The target is a lactococcin 972 family bacteriocin.

Target sequence: MKLLGKSLTTAAAAATLAAGMLATAAPAGAATEPTTPKPIASGMIAFDVDPSSSVTTMAVKDVGGGTWNYGSTITNKGKKRCYSYYFHGSHQHSATAKIGGGSYKVLANAGKSAMATKEAGVAYTCYAYWAVYDN

Starting minibinder sequence: DKILIIKLAKLELKIVHYLYERRLRIAYYNIMYGDDGDGDDDDEPVRNFKRYALKKQMKKIRAQYYAQVLLIIIVAIILLQ

Predicted starting complex, target first:
């Protein structure tokens, strides 16, 4: 019975180590058929900038388990540049900047930043979006 | 028997600590340099975003590491009974 007891203890310790390694290792998501994923969480905001400001109007929020930063600036050519930056450490995610009927969306894998910008005339309203996907 | 359990727990802690340090380095590079930029000092919103995102991500990684270390210690104590 002594050898069986030692084997059982060794097997239990090995199982614990394997479970711990699975929890520590973040496997890259398996590649699947390319499809447009449905977000599991998303949000948006519409905003204008103070026309007297020469510096970006900024906000930073924790949303959807990630970090969202949005705002706008006036470019050297007198255009309004809207931005949406979104970082999520554990899920695929996206950010979208929209102004003047145009939009730009950036998709990023977990642990990478999605940084989207779009420019149009200063009279237009900025829209910023974020989204989190399953994977 | 008890010596083996202690040696295995020490090995697990060493592996978990190495992976923790690796995750910190990967998070730093992915957040600070992962967008092809080399640090744009003229773009304050990008700099503020990266700094805040890095702070939050490193906090999460550290919390997960402490949870793993605690779990390994608890399991070892149970097995030494």
């Amino acid at each position: 019975m002594k050898l069986l007891g030692k084997s059982l203890t060794t097997a239990a310790a090995a199982a614990t180590l394997a479970a711990g390694m699975l929890a520590t290792a973040a496997p890259a998501g398996a590649a699947t058929e390319p499809t447009t994923p449905k977000p599991i969480a998303s949000g948006m905001i519409a905003f204008d900038v103070d026309p007297s400001s020469s510096v970006t109007t900024m906000a930073v929020k924790d949303v959807g388990g990630g970090t969202w930063n949005y705002g706008s600036t006036i470019t050297n050519k007198g255009k309004k540049r809207c931005y949406s930056y979104y970082f999520h450490g554990s899920h695929q995610h996206s950010a979208t900047a929209k102004i003047g009927g145009g939009s730009y969306k950036v998709l990023a894998n977990a642990g990478k930043s999605a940084m989207a910008t779009k420019e149009a005339g200063v009279a237009y309203t900025c829209y910023a979006y974020w989204a989190v996907y399953d994977n | 028997d008890k010596i083996l359990i202690i040696k295995l727990a020490k090995l697990e802690l060493k592996i978990v600590h190495y992976l923790y340090e690796r995750r910190l380095r990967i998070a730093y590079y992915n957040i600070m340099y992962g967008d092809d930029g080399d640090g744009d000092d003229d773009d304050e919103p990008v700099r503020n975003f990266k700094r805040y995102a890095l702070k939050k991500q490193m906090k999460k990684i550290r919390a997960q590491y402490y949870a793993q270390v605690l779990l390994i210690i608890i399991v070892a104590i149970i097995l030494l009974q």

Nothing here is measured: the structures are predictions, and every statement about binding is inferred from them.

## Trial 1

What does Gln68Tyr do in the binder's second helix?

The predicted effect is neutral. An aromatic ring replaces a polar amide, but neither version docks reliably enough to compare contacts. The starting design remains the template, meaning the best design so far, on which each trial builds.

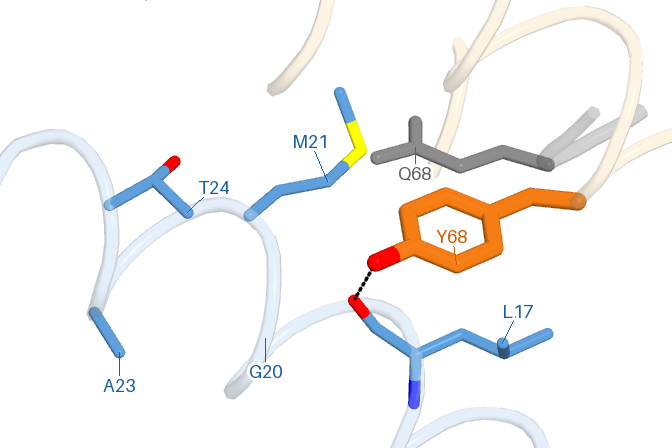
Gln68Tyr is shown with target Met21, Ala23 and Thr24, with the old side chain gray, the new one orange and target residues blue. Throughout, dashed lines are the polar contacts of just the one model drawn; the discussion ignores those that don't recur across predictions.

## Trial 2

How does Leu19Gln fare in the first helix?

Predicted binding is about the same, so the template stays. The polar glutamine only grazes target Thr24, probably too lightly to anchor the binder.

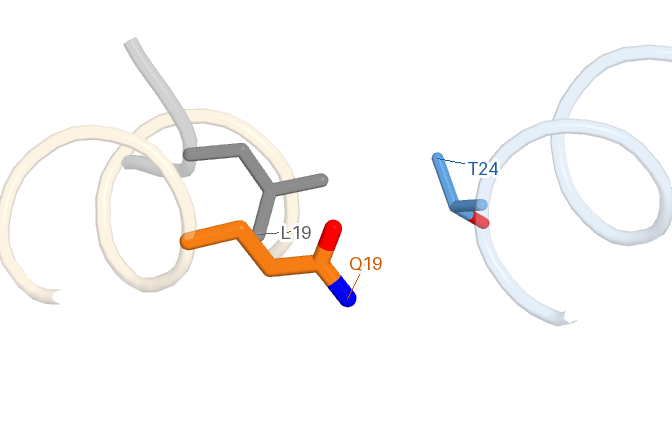
Leu19Gln is shown with target Thr24.

## Trial 3

Does shortening a first-helix side chain with Ile31Val matter?

The swap is predicted to impair binding and is dropped. Valine offers less hydrophobic surface, but with both poses uncertain, no specific contact explains the loss.

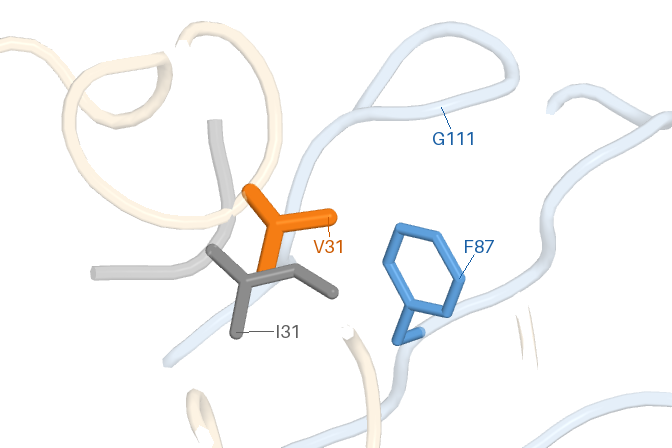
Ile31Val appears with target Phe87 and Gly111.

## Trial 4

What comes of Tyr52Gln/Gln57Lys/Lys60Arg in the second helix?

The predicted effect is negative, and the template stands. The set removes an aromatic ring and adds positive charge, but no dependable pose shows whether either matters.

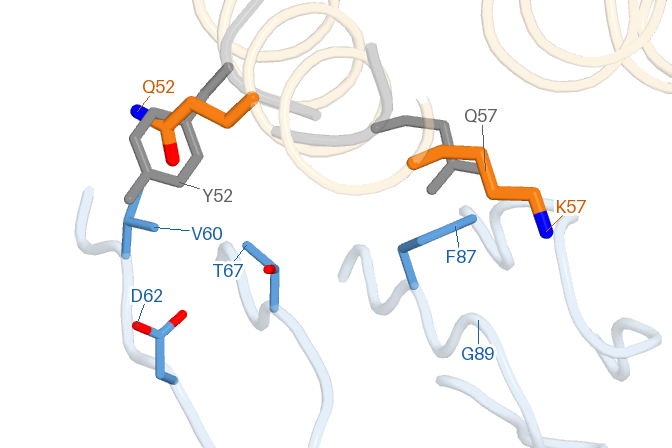
Tyr52Gln/Gln57Lys is drawn with target Val60, Asp62, Thr67 and Phe87.

## Trial 5

And Asp1Ser/Lys56Glu/Gln57Ile, at the N-terminus and in the second helix?

These swaps are predicted to impair binding and are discarded. Reversing the charge at binder position 56 could be responsible, but it is not tested alone and the docking is unresolved.

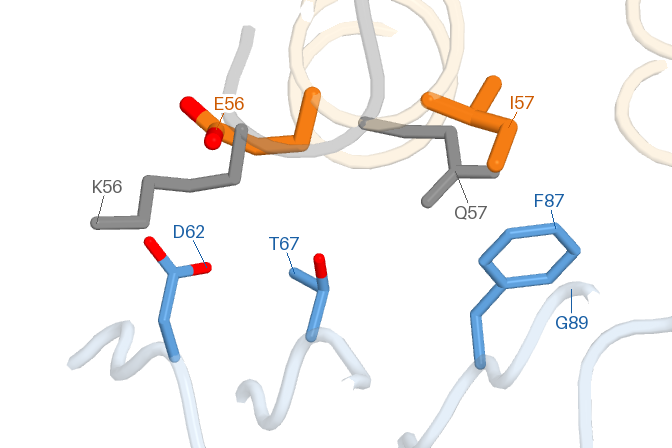
Lys56Glu/Gln57Ile appears with target Asp62, Thr67 and Phe87.

## Trial 6

What happens with Leu8Ile/Gln57His/Lys60Ile, spread over both helices?

Together they have a negative predicted effect and are not kept. The β-branched isoleucines generally suit helices less well than the residues they replace, though no reliable contacts point to a cause.

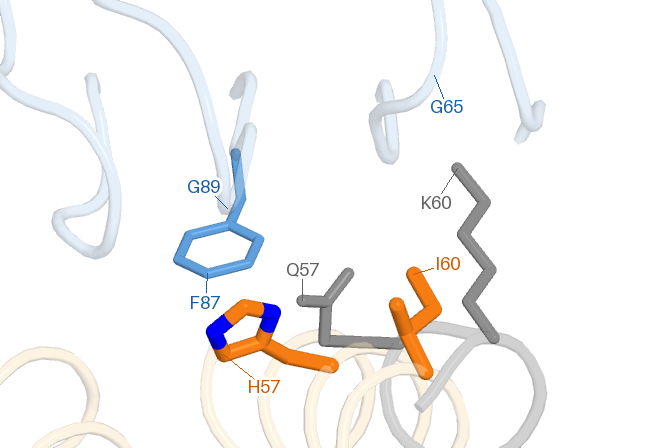
Gln57His/Lys60Ile is shown with target Gly65, Phe87 and Gly89.

## Trial 7

How does the first helix take the bulkier Leu8Trp?

Binding is predicted to be essentially unchanged, and the template keeps leucine. The large indole ring merely brushes target Ala15, suggesting that little of it is buried against the target.

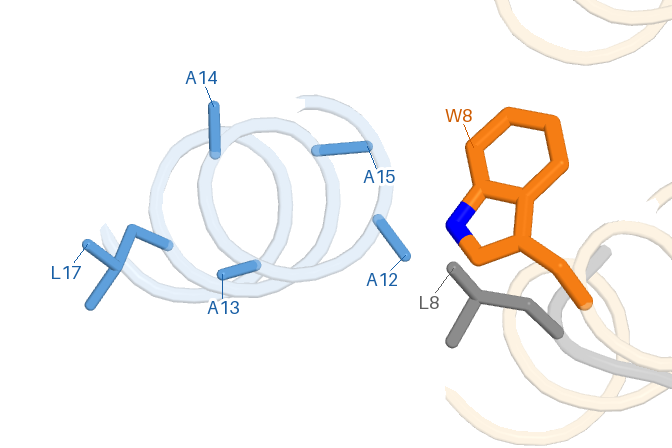
Leu8Trp is drawn with target Ala12 through Ala15 and Leu17.

## Trial 8

What about Ile5Met/Asn30Leu/Gln57Val, across the two helices?

The combination is predicted to impair binding and is set aside. Two polar amides become hydrophobic side chains, yet the binder finds no settled position, leaving the decline unexplained.

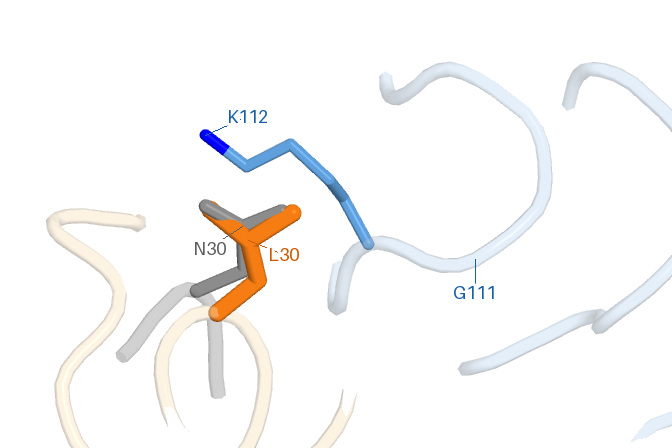
Asn30Leu appears with target Gly111 and Lys112.

## Trial 9

Does Leu19Met make a difference in the first helix?

No appreciable change is predicted, so leucine stays. Methionine is also hydrophobic, though more flexible, and the binder's placement is uncertain with either.

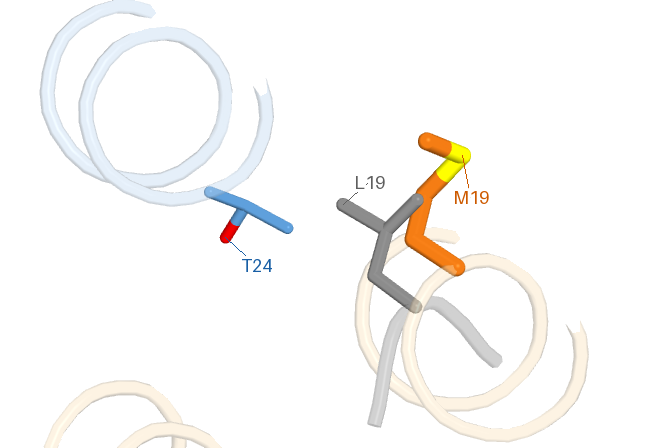
Leu19Met is shown with target Thr24.

## Trial 10

What follows from Leu19Gly/Ile31Arg/Lys60Thr, all at helical positions?

The predicted effect is negative, leaving the template as it is. Glycine can loosen a helix, and arginine puts charge at a hydrophobic position, but no trustworthy pose supports either explanation.

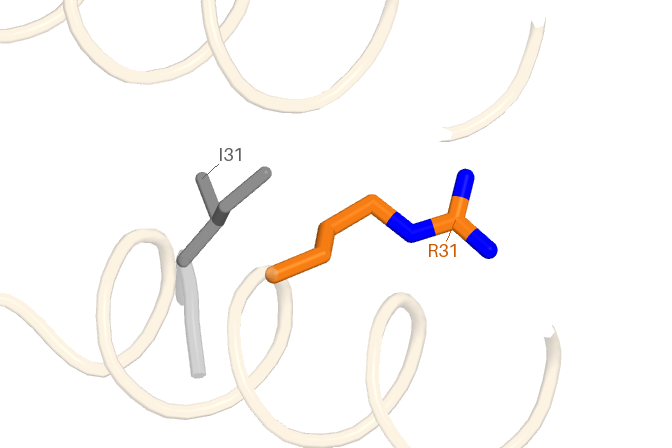
Ile31Arg is shown with the old binder overlaid on the new pose and no target residue near enough to draw.

## Trial 11

How does Asn30Asp/Gly34Arg/Gln57Leu, in both helices and their connecting loop, turn out?

It is predicted to impair binding and is dropped. The swaps add charges and remove a flexible loop glycine, but the contacts are too uncertain to give a reason.

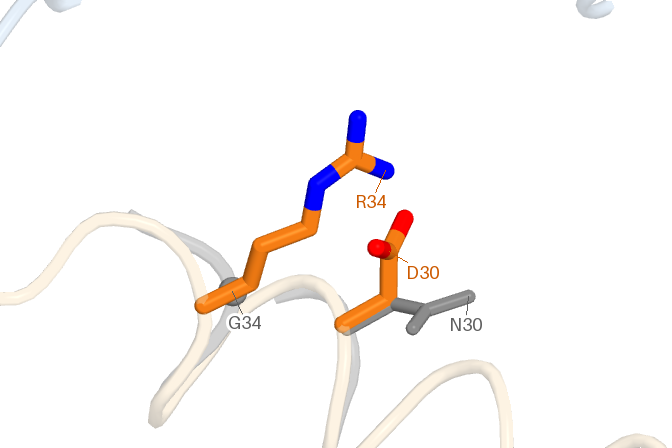
Asn30Asp/Gly34Arg appears with the old binder superimposed on the new pose and no target residue within drawing range.

## Trial 12

What does Phe49Ala do in the second helix?

Its predicted effect is negative, so phenylalanine stays. This lone swap suggests that the aromatic ring is useful, although neither model reliably identifies a partner for it.

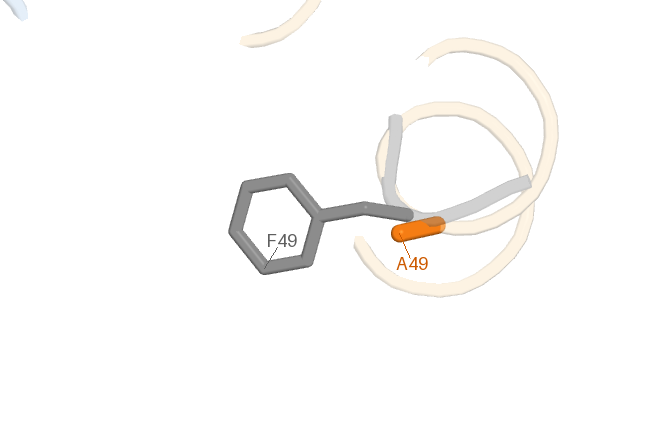
Phe49Ala is shown with the old binder laid over the new pose, too far from the target for any of its residues to appear.

## Trial 13

And Glu44Leu/Asn48Met/Ala53Tyr, early in the same helix?

The set is predicted to impair binding and is not adopted. Extra hydrophobic surface yields no convincing pose, and the swaps' separate effects are unknown.

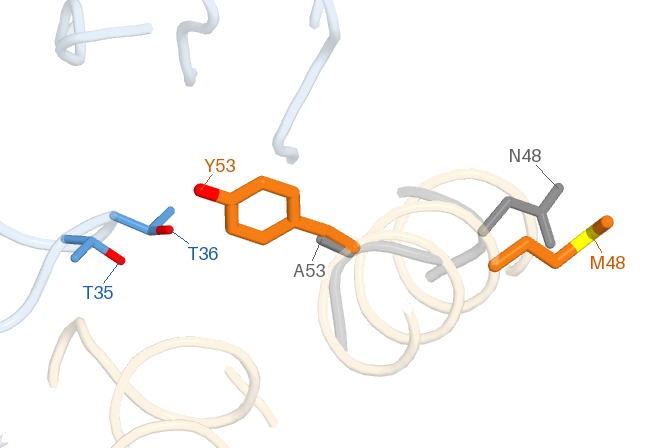
Asn48Met/Ala53Tyr appears with target Thr35 and Thr36, with the old binder overlaid on the new pose.

## Trial 14

What results from Glu12Gln/Asp43Glu/Tyr52Arg, spanning the helices and loop?

A negative effect is predicted, and the starting design remains the template. The binder becomes more positive and loses a ring, but the uncertain contacts offer no explanation.

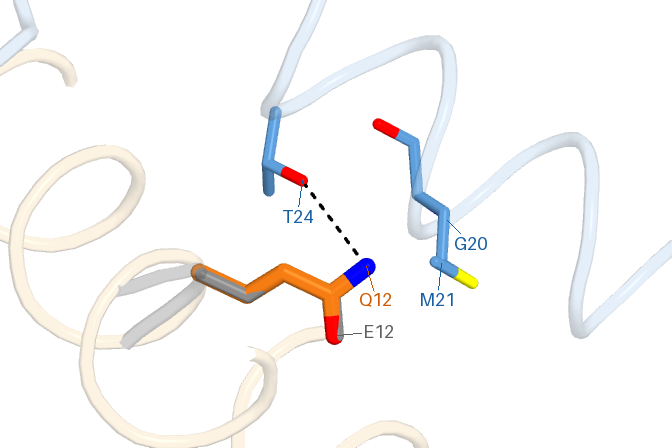
Glu12Gln is drawn with target Gly20, Met21 and Thr24, with the old binder superimposed on the new pose.

## Trial 15

How does Val46Ala fare near the start of the second helix?

It is predicted to improve binding greatly, and this design becomes the template. Where the starting design has no reliable placement, binder Ala46 now rests against Tyr85 on a target strand. A lone methyl group may let the helix approach the ring more comfortably than branched valine does, and alanine also favors helix formation.

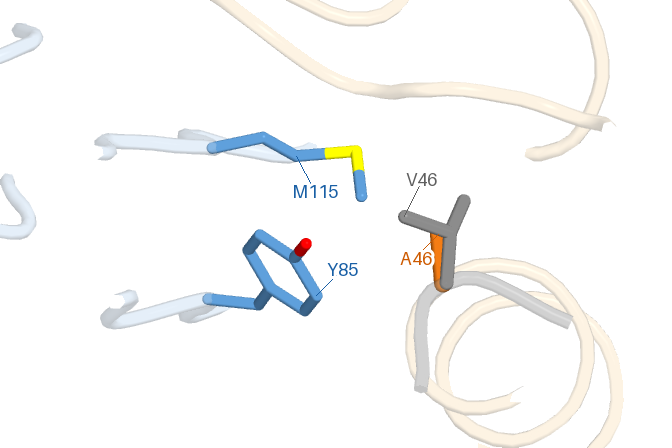
Val46Ala is shown with target Tyr85 and Met115.

## Trial 16

What does Asp35Gly do in the connecting loop?

The predicted effect is neutral, so aspartate stays. Binder Asp35 lies against target Met115, whereas glycine only skims target Ser113. The aspartate contact seems dispensable, or added flexibility may offset its loss.

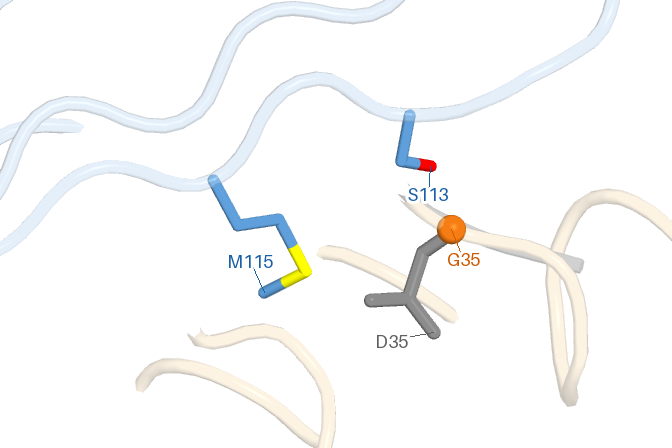
Asp35Gly appears with target Ser113 and Met115.

## Trial 17

What about Asp36Glu/Asp38Asn/Gly39Ala, further along that loop?

These swaps are predicted to improve binding and join Ala46 in the template. Binder Glu36 preserves the aspartate's contact with target Ala108 and its backbone hydrogen bonds to Ser113 and Met115. Binder Asn38 likewise keeps the packing against target Tyr104 and Thr117, the backbone pairing with Met115 and the hydrogen bonds to Thr117.

The clearest local change is that binder Ala39 nestles against target Tyr85 and Met115, where glycine hardly reaches Met115. Elsewhere, binder Ile5 gains contact with target Thr9, binder Asp43 loses its salt bridge to target Arg81, and binder Phe49 leaves target Ser113. The added methyl may fill a gap, but no swap is isolated, so the credit belongs to the set.

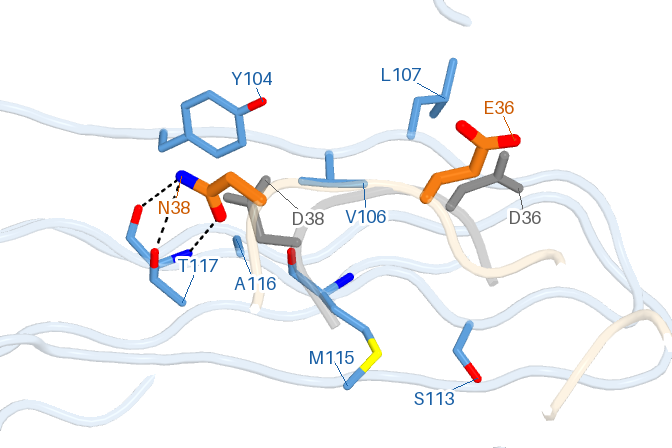
Asp36Glu/Asp38Asn is drawn with target Tyr104, Ser113, Met115 and Thr117.

## Trial 18

With this loop in place, what does Ala46Val do in the second helix?

Restoring valine is predicted to impair binding, so alanine stays. Valine retains contact with target Tyr85 and also reaches Met115, while binder Lys50 loses its own contact with that methionine. The salt bridge from binder Asp43 to target Arg81 returns but evidently does not compensate. The extra bulk may shift the helix out of its better fit, consistent with trial 15.

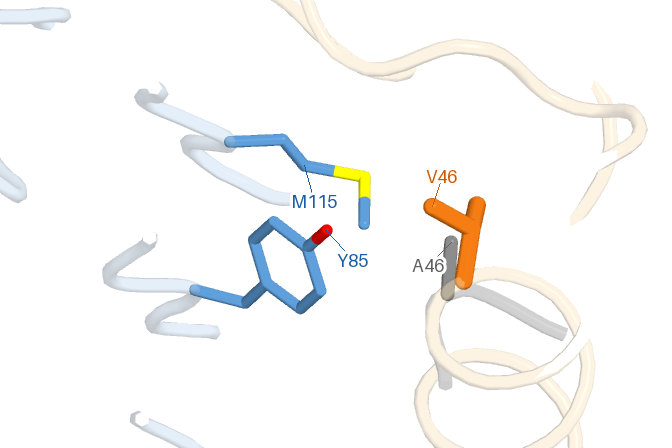
Ala46Val is shown with target Tyr85 and Met115.

## Trial 19

How does the second helix respond to Asn48Ile?

Predicted binding holds about level, and the template is unchanged. Asparagine has no consistent target partner, while isoleucine meets target Met58. Binder Asp43 and Pro45 gain hydrogen bonds to target Tyr85 and Asn69, respectively, the latter involving backbone, and binder Phe49 regains target Ser113. The contacts do not explain why these additions bring no predicted benefit.

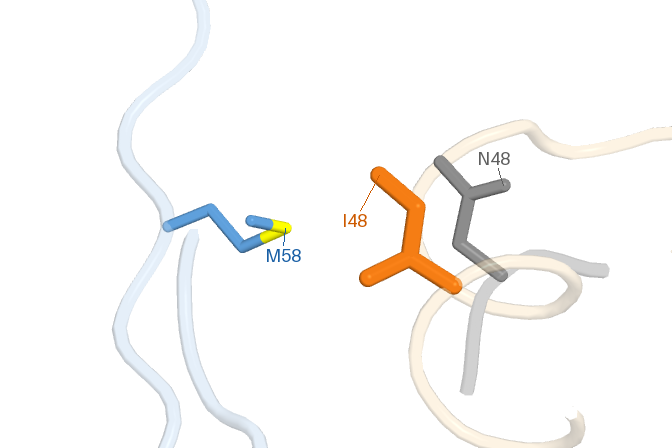
Asn48Ile appears with target Met58.

## The resulting design

The best design carries Asp36Glu/Asp38Asn/Gly39Ala/Val46Ala. It is predicted to bind far better than the start, with a confidently modelled interface.

Final sequence: DKILIIKLAKLELKIVHYLYERRLRIAYYNIMYGDEGNADDDDEPARNFKRYALKKQMKKIRAQYYAQVLLIIIVAIILLQ

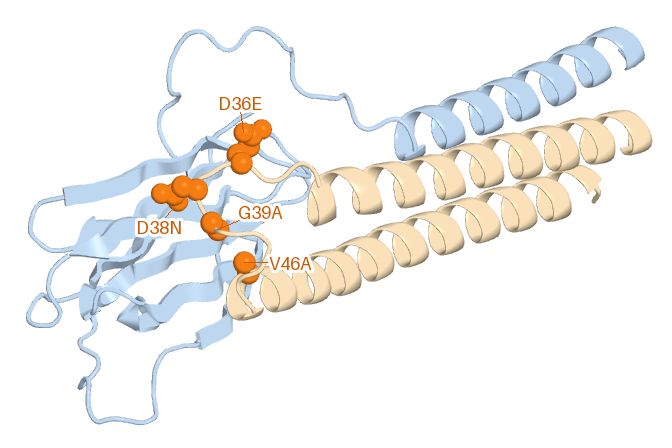
The whole complex shows the target in pale blue, the binder in pale orange and side chains that differ from the start as orange spheres.

## What does this target want from a binder?

The predictions favor a close fit around target Tyr85 and Met115. The firmest lesson is small alanine over valine at binder position 46, supported by swaps in both directions. In the loop, Glu36, Asn38 and Ala39 are favored as a group, combining backbone pairing along target Ser113 and Met115, hydrogen bonding to Thr117 and compact packing.

An aromatic ring is preferred over alanine at binder position 49, where phenylalanine spans target Thr67, Asn69, Tyr85, Tyr86 and Phe87. Binder Ile31, Ala53 and Gln57 also gather around target Phe87, which may explain why shortening Ile31 is unfavorable. Binder Tyr52 covers target Val60 and Thr67, and the positive binder Lys56 pairs with target Asp62. Every set replacing Tyr52, Ala53, Lys56 or Gln57 is predicted to impair binding, though none of these is changed alone.

The binder's helices also meet the target's helical stretch from Thr9 to Thr24, but lone swaps at binder positions 8, 19 and 68 make little predicted difference in the starting design. Overall, the predictions favor keeping position 46 small, Ile31 and Phe49 untrimmed and the loop's backbone pairing intact, and they caution against assuming that an extra contact or salt bridge is a gain.